# Side-chain changes in a nanobody against a DUF4844 protein

The target was a DUF4844 domain-containing protein from the Acinetobacter calcoaceticus/baumannii complex.

Target sequence: MCIRDRLYTGVQNSALRMSLNQKVADAAQAFIALYQQKNEPTKAELLQVLAHGIGQIDPDTLDTEDREQVATTFESFLDIVGLESSEGILNKWVYGEEIGKLLEQDKH

Starting nanobody, numbered sequentially along the chain: EVQLVESGGGLVQAGGSLGLSCSASGLTSPPVIMGWYRQAPGKQREFVARILYFGDKDYADTVKGRFTISRDNAKNTVYLQMNSLKPEDTAVYYCSSLLRSGNRYWGQGTLVTVSS

Modelled complex:
């Protein structure tokens, strides 16, 4: 059983998990609403919903492992709507400004 | 101890296909970037492809449309599917992993030979 399947012992940890679950649910509803308006949303429209949804979660309230798990949950929306990539949205949200430094280092 | 182990190299005729894989073990954290580089005899090592943890990909212009990179984060494994191979693709292919810390690790390489 992984650590993410257990409740934290503190009330703040439980409240954080509830807040995260609500924001994931809000993002799911935003995708549903888009499909109710349009039969075939464009890639740009779908990515905009993704970016807005994960953007409601402050990454600075989470350690990196928790950010990775949140982003993995949002990544499942890509599979559902048939997109191959978040085009940088998820990587930037998880790793922040450091992603640019790592990409520059990787070139060399 | 960190080890990156490439596999899948070999001899293939021009126009053919070959799949490479690389498994990383002993890492202190998951790699943010995994990638492939290659070095032909007498030439400098060159970038081939890289993939970020959440799937963003970059390719060298010389391989775009022919090569596809992918990764399995649960296994810390990166793959390179090489199609429409040319003699110019002949090289030792090296797997690379770059961690959040900035630490970079390399595999020992796997030889790909493309005959005309």
């Amino acid at each position: 059983m992984c650590i993410r399947d257990r409740l934290y012992t503190g009330v703040q940890n439980s409240a954080l998990r509830m807040s995260l679950n609500q924001k994931v649910a809000d993002a799911a509803q935003a995708f549903i609403a888009l499909y109710q308006q349009k039969n075939e949303p464009t890639k740009a429209e779908l990515l905009q919903v993704l970016a807005h949804g994960i953007g409601q979660i402050d990454p600075d309230t989470l350690d990196t492992e928790d950010r990775e798990q949140v982003a993995t949950t949002f990544e499942s929306f890509l599979d559902i709507v048939g997109l191959e990539s978040s085009e940088g949205i998820l990587n930037k949200w998880v790793y922040g400004e450091e992603i640019g430094k790592l990409l520059e280092q990787d070139k060399h | 101890e960190v080890q990156l182990v490439e596999s899948g190299g070999g001899l293939v005729q021009a126009g053919g296909s070959l799949g490479l894989s690389c498994s990383a073990s002993g890492l202190t954290s998951p790699p943010v970037i995994m990638g492939w580089y290659r070095q032909a005899p007498g030439k400098q090592r060159e970038f081939v492809a890289r993939i970020l943890y959440f799937g963003d990909k970059d390719y060298a212009d010389t391989v775009k449309g022919r090569f596809t990179i992918s990764r399995d984060n649960a296994k810390n494994t990166v793959y390179l599917q090489m199609n429409s191979l040319k003699p110019e693709d002949t090289a030792v292919y090296y797997c690379s992993s770059l961690l959040r810390s900035g630490n970079r690790y390399w595999g020992q390489g796997t030889l790909v030979t493309v005959s005309s």

Every structure and outcome here reflects a computed view of the interface, and none was measured in a laboratory.

Step 1. What G102R produced was tighter predicted binding than the starting design. Gly102, in the binder's CDR3, had offered only a backbone hydrogen bond to target Gln105. Arginine kept that bond, formed a salt bridge with target Glu98 and lay against target Lys101. The new contacts apparently outweighed the cost of putting a positive charge beside the lysine. This variant became the template, the best design so far and the basis for the next change.

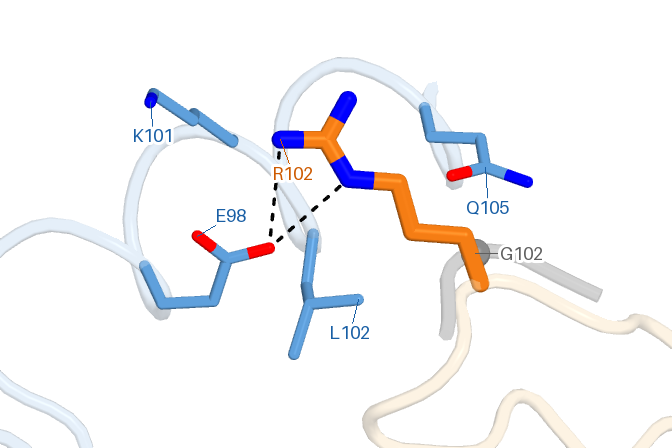
G102R is shown with the old side chain in gray, the new one in orange, and target Glu98, Lys101, Leu102 and Gln105 in blue. In every panel, a dashed line is a polar contact in that particular model; some don't hold up in repeat predictions, and the text doesn't count them.

Step 2. With F54L, affinity for the target was expected to decrease. Phe54, in the binder's CDR2, rested against target Glu68, Ala71, Glu75, Leu90, Asn91 and Val94. Leucine preserved the backbone hydrogen bond to Asn91 but no longer reached either glutamate, although binder Tyr53 picked up the contact with Glu68. The smaller side chain probably filled this site less completely than the ring, and the template kept Phe54.

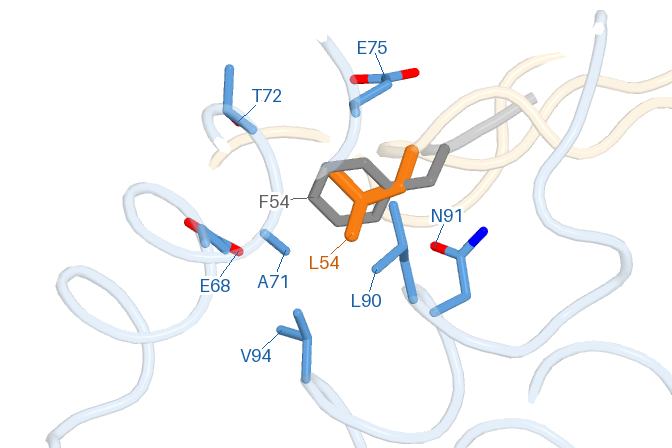
F54L is shown among target Glu68, Ala71, Glu75, Leu90, Asn91 and Val94.

Step 3. The predicted effect of F54Y on binding, judged against the template, was a large reduction. Tyrosine retained most of the phenylalanine's contacts, reached target Tyr95, and exchanged packing on target Glu68 for a hydrogen bond to its backbone. These contacts did not explain so large a loss. One possibility is that burying a hydroxyl in a snug, partly nonpolar site cost more than the bond repaid. The change was dropped.

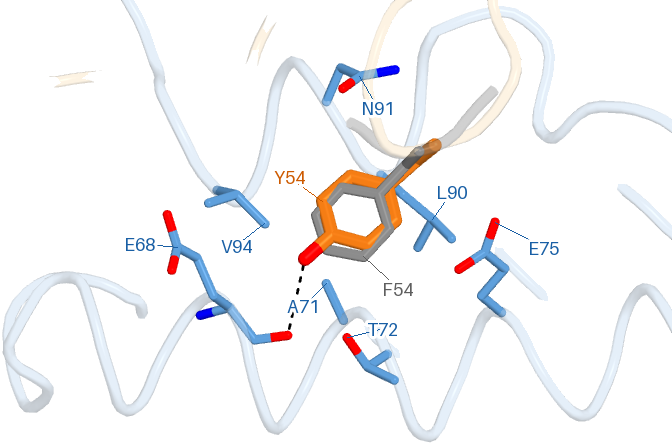
F54Y is shown with target Glu68, Ala71, Thr72, Leu90 and Val94.

Step 4. The R104L variant, set against the template, was modelled as a weaker binder. Arg104, in the binder's CDR3, had lain against target Asp106, formed a salt bridge with it and hydrogen-bonded to the backbone of target Gln105. Leucine only grazed Gln105, and binder Leu98 also lost contact with Asp106. This acidic spot seemed to need a long, charged hydrogen-bond donor, so Arg104 stayed.

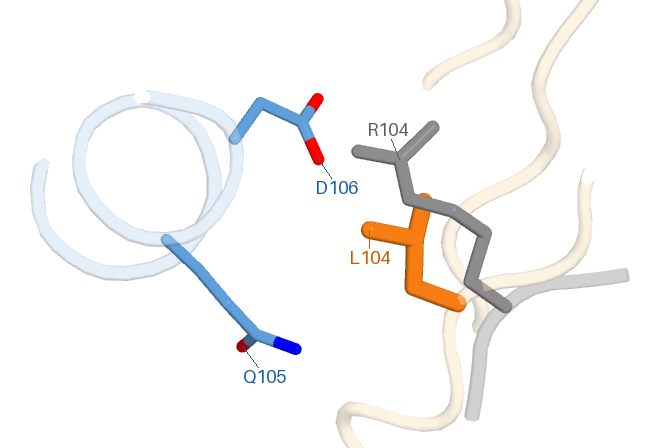
R104L is shown beside target Gln105 and Asp106.

Step 5. When it came to R100Y, predicted binding stayed about where it was. Arg100, in the binder's CDR3, had hydrogen-bonded to target Thr64 and leaned on both Thr64 and Tyr95. Tyrosine left Thr64 and settled against target Tyr95 and Glu98, while binder Tyr53 also met Tyr95. The gains and losses may have cancelled, and the change was not adopted.

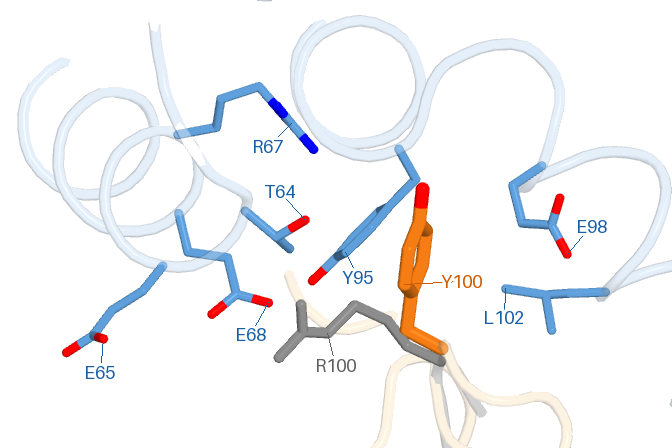
R100Y is shown with target Thr64, Tyr95, Glu98 and Leu102.

Step 6. For L99S, the computed verdict on binding was a regression from the template. Leucine and serine at this CDR3 position each only brushed target Leu102, and binder Arg102 even gained contact with that residue, so the interface offered no clear explanation. Leucine may have helped to support the loop in a way that a small polar residue could not. It was retained.

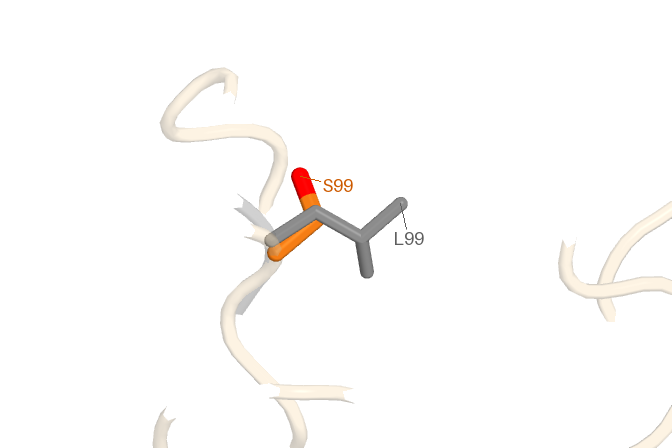
L99S is shown with no target residue near enough to be drawn.

Step 7. What D56T produced was much weaker predicted binding. Asp56, in the binder's CDR2, had hydrogen-bonded to target Ser85 and Asn91 and to the backbone of Gly88, where a target loop runs into a helix. Threonine made only glancing contact with these residues. Its hydroxyl probably could not replace a carboxylate able to accept bonds from several directions, and the change was rejected.

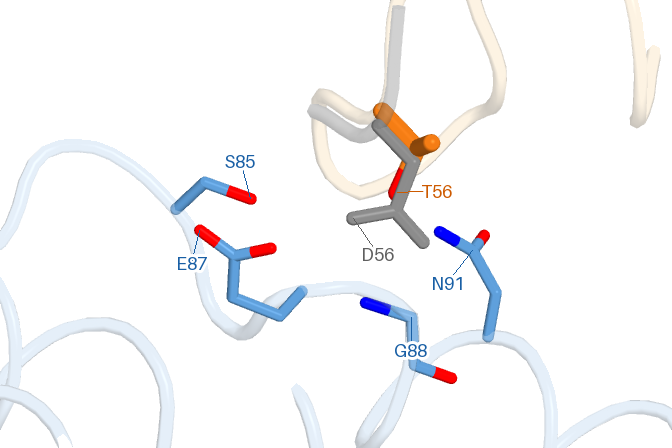
D56T is shown near target Ser85, Glu87, Gly88 and Asn91.

Step 8. With D56L, affinity was expected to fall sharply. Leucine branches at the same point as aspartate, but its side chain cannot form hydrogen bonds, and it merely skimmed target Gly88 and Asn91. Together with the threonine result, this suggested that the site depended on the carboxylate's chemistry more than on its outline. The template kept Asp56.

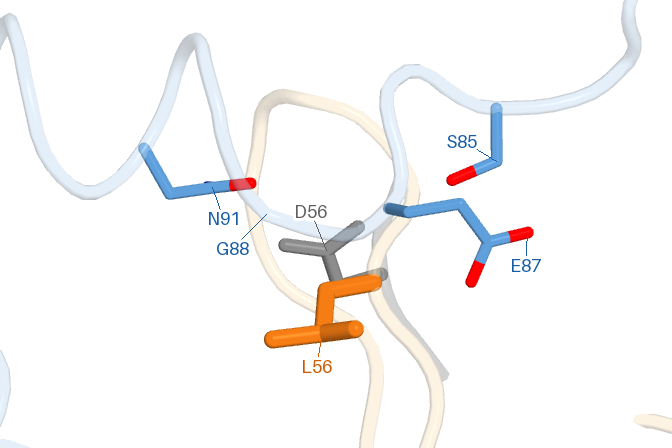
D56L is shown near target Ser85, Glu87, Gly88 and Asn91.

Step 9. The predicted effect of R100L on binding, judged against the template, was an improvement. Leucine gave up the arginine's contacts with target Thr64 and rested on target Tyr95 and Glu98. Binder Tyr53 also reached Tyr95, while binder Arg50 lost its hydrogen bond to the backbone of target Leu103, and binder Leu98 parted from target Asp106. Tyrosine at position 100 had found the same partners without benefit, so the contacts alone did not explain the gain. Leucine perhaps fitted more comfortably, with no polar group to shed water from. R100L joined G102R in the template.

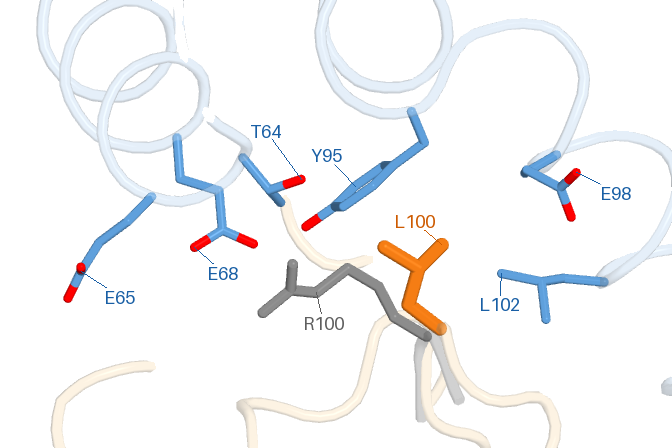
R100L is shown with target Thr64, Tyr95, Glu98 and Leu102.

Step 10. The L100V variant, set against the new template, was a weaker binder in the prediction. Valine lost the packing on target Tyr95 and Glu98 and scarcely reached target Leu102, although binder Leu98 regained contact with target Asp106. Being nonpolar was apparently not enough here, since the side chain also had to span the gap. Leu100 remained in the template.

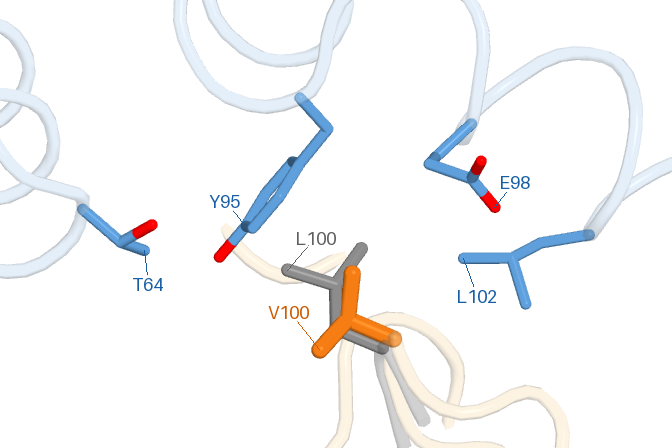
L100V is shown with target Thr64, Tyr95, Glu98 and Leu102.

Step 11. As for L99F, modelled binding was essentially unchanged. Phenylalanine, like leucine, made only marginal contact with target Leu102. Read alongside the serine result, this hinted that the position benefited from hydrophobic bulk for reasons internal to the binder, with nothing more to gain from a ring. The change was not carried forward.

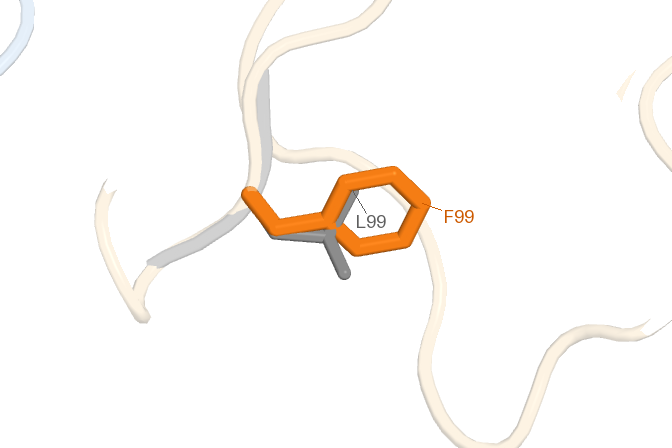
L99F is shown with no target residue close enough to appear.

Step 12. For G55R, the computed verdict on binding was an improvement on the template. Gly55, in the binder's CDR2, had hardly touched target Ser85 and Asn91. Arginine lay along target Glu75 and Ser85 and formed salt bridges with Glu75 and Asp79. Binder Asp56 lost its hydrogen bond to Ser85, but binder Arg50, Leu98 and Arg104 gained contacts around target Leu103 and Asp106. The likeliest source of the gain was a positive charge reaching acidic residues a helical turn apart. G55R entered the template.

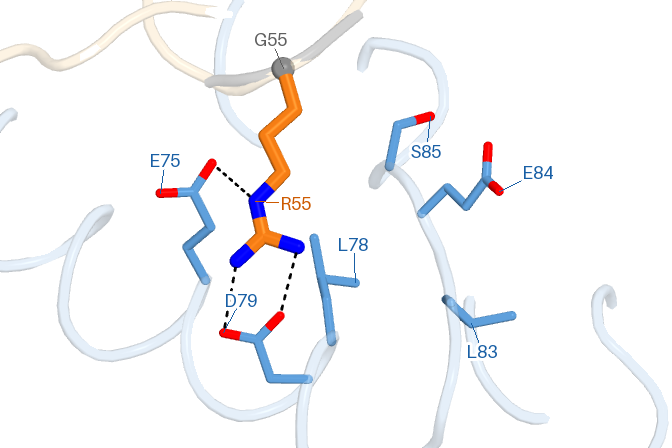
G55R is shown with target Glu75, Leu78, Asp79 and Ser85.

Step 13. What S96P produced was roughly unaltered predicted binding. Ser96, at the base of the binder's CDR3, had only a faint contact with target Asp106, and proline had no lasting contact at all. Binder Phe47 met target His108, binder Arg50 shifted from target Leu103 to the backbone of Asp106, and binder Leu98 lost its packing on Asp106. These rearrangements seemed to balance, and the template kept serine.

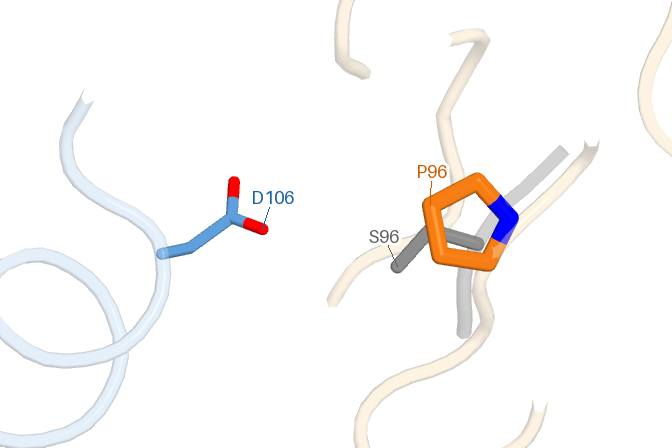
S96P is shown near target Asp106.

Step 14. With I33M, affinity for the target was expected to decrease. Ile33, in the binder's CDR1, had nestled against target Leu102, Leu103 and Asp106, whereas methionine only grazed Asp106. Other packing was lost too, including that of binder Val32 on Leu102, and gains such as a salt bridge from binder Asp58 to target Lys107 did not compensate. The compact, branched isoleucine probably matched this helix face better than a flexible chain, and it stayed.

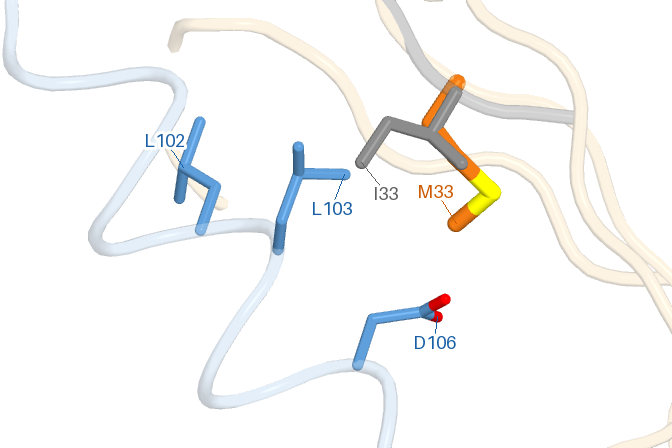
I33M is shown with target Leu102, Leu103 and Asp106.

Step 15. The modelled effect of I33N on binding, relative to the template, was a steep reduction. Asparagine touched target Leu103 and hydrogen-bonded to target Asp106 but lost target Leu102. Binder Val32 moved from Leu102 to target Ile99 and Leu103, and binder Leu52 lost Ile99. A polar amide likely disturbed this hydrophobic cluster more than its hydrogen bond helped. The change was discarded.

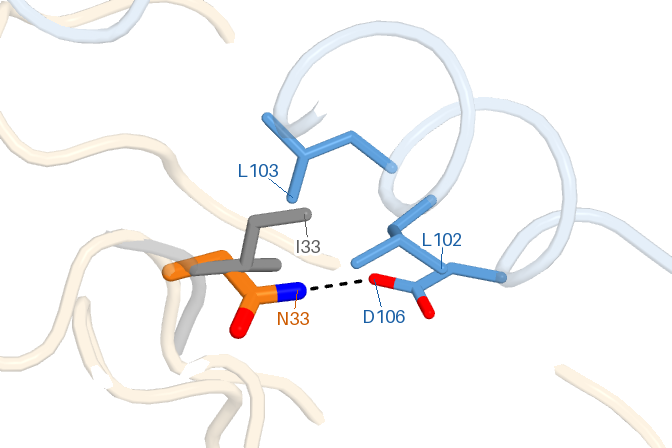
I33N is shown with target Leu102, Leu103 and Asp106.

Step 16. The F54I variant, set against the template, was predicted to bind more weakly. By now the phenylalanine's contacts extended to target Thr72 and Tyr95. Isoleucine lost those along with target Glu68 and Val94, while keeping Ala71, Glu75, Leu90 and Asn91. Its neighbors adjusted, with binder Arg55 gaining hydrogen bonding to Glu75, but this did not make up the difference. Like leucine, isoleucine seemed unable to cover the ring's footprint, so the binder kept Phe54.

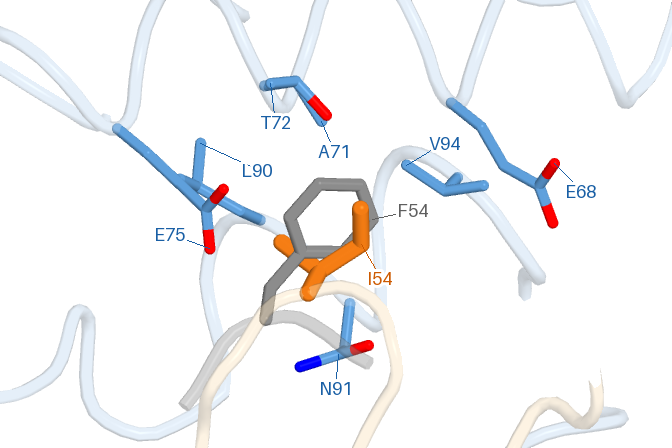
F54I is shown among target Glu68, Ala71, Thr72, Glu75, Leu90, Asn91 and Val94.

Step 17. When it came to Y53F, computed binding held about level. Either ring at this CDR2 position rested on target Tyr95, which suggested that the hydroxyl contributed little. This contrasted with neighboring position 54, where the same chemical difference had mattered greatly. The template retained Tyr53.

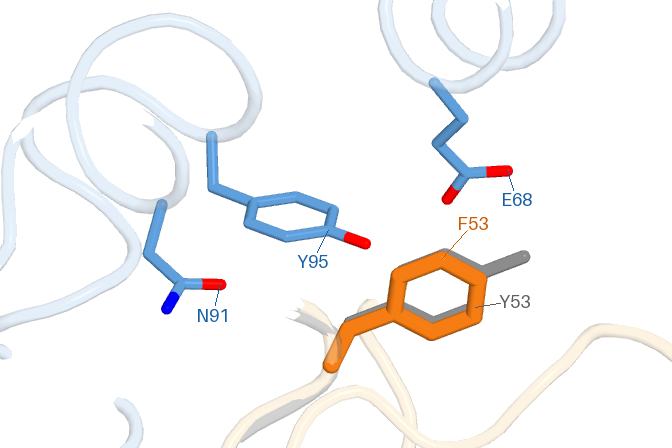
Y53F is shown with target Glu68, Asn91 and Tyr95.

The best design overall carried G55R/R100L/G102R. It was predicted to bind far better than the starting nanobody, and its interface was modelled with confidence.

Final sequence: EVQLVESGGGLVQAGGSLGLSCSASGLTSPPVIMGWYRQAPGKQREFVARILYFRDKDYADTVKGRFTISRDNAKNTVYLQMNSLKPEDTAVYYCSSLLLSRNRYWGQGTLVTVSS

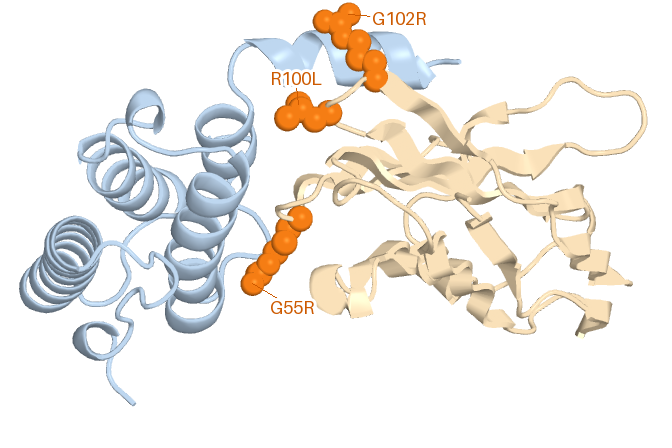
The whole final complex is shown with the target in pale blue, the binder in pale orange and the G55R/R100L/G102R side chains as orange spheres.

Against this target, the predictions favored close-fitting hydrophobic side chains at the heart of the interface. Binder Phe54 lay between the target helices bearing Ala71 and Val94, binder Ile33 covered target Leu102 and Leu103, and binder Leu100 reached target Tyr95, which also accepted either ring tried at binder position 53. Around these, they favored well-placed charges: binder Arg55 for target Glu75 and Asp79, binder Arg102 for target Glu98, binder Arg104 for target Asp106, and binder Asp56 for hydrogen bonds around target Gly88 and Asn91. Binder Val32, Tyr37, Arg50, Leu52 and Leu98 also lined the interface but were never varied.

The predictions weighed most heavily against replacing the binder's Asp56 with threonine or leucine, adding a hydroxyl to Phe54, or putting asparagine at position 33. They also disfavored smaller aliphatic residues at 54, methionine at 33, valine at 100, leucine at 104 and serine at 99. A new hydrogen bond did not make a polar group welcome at the hydrophobic positions 33 and 54, whereas replacing a glycine with an arginine that could reach acidic target residues improved predicted binding in both places it was tried.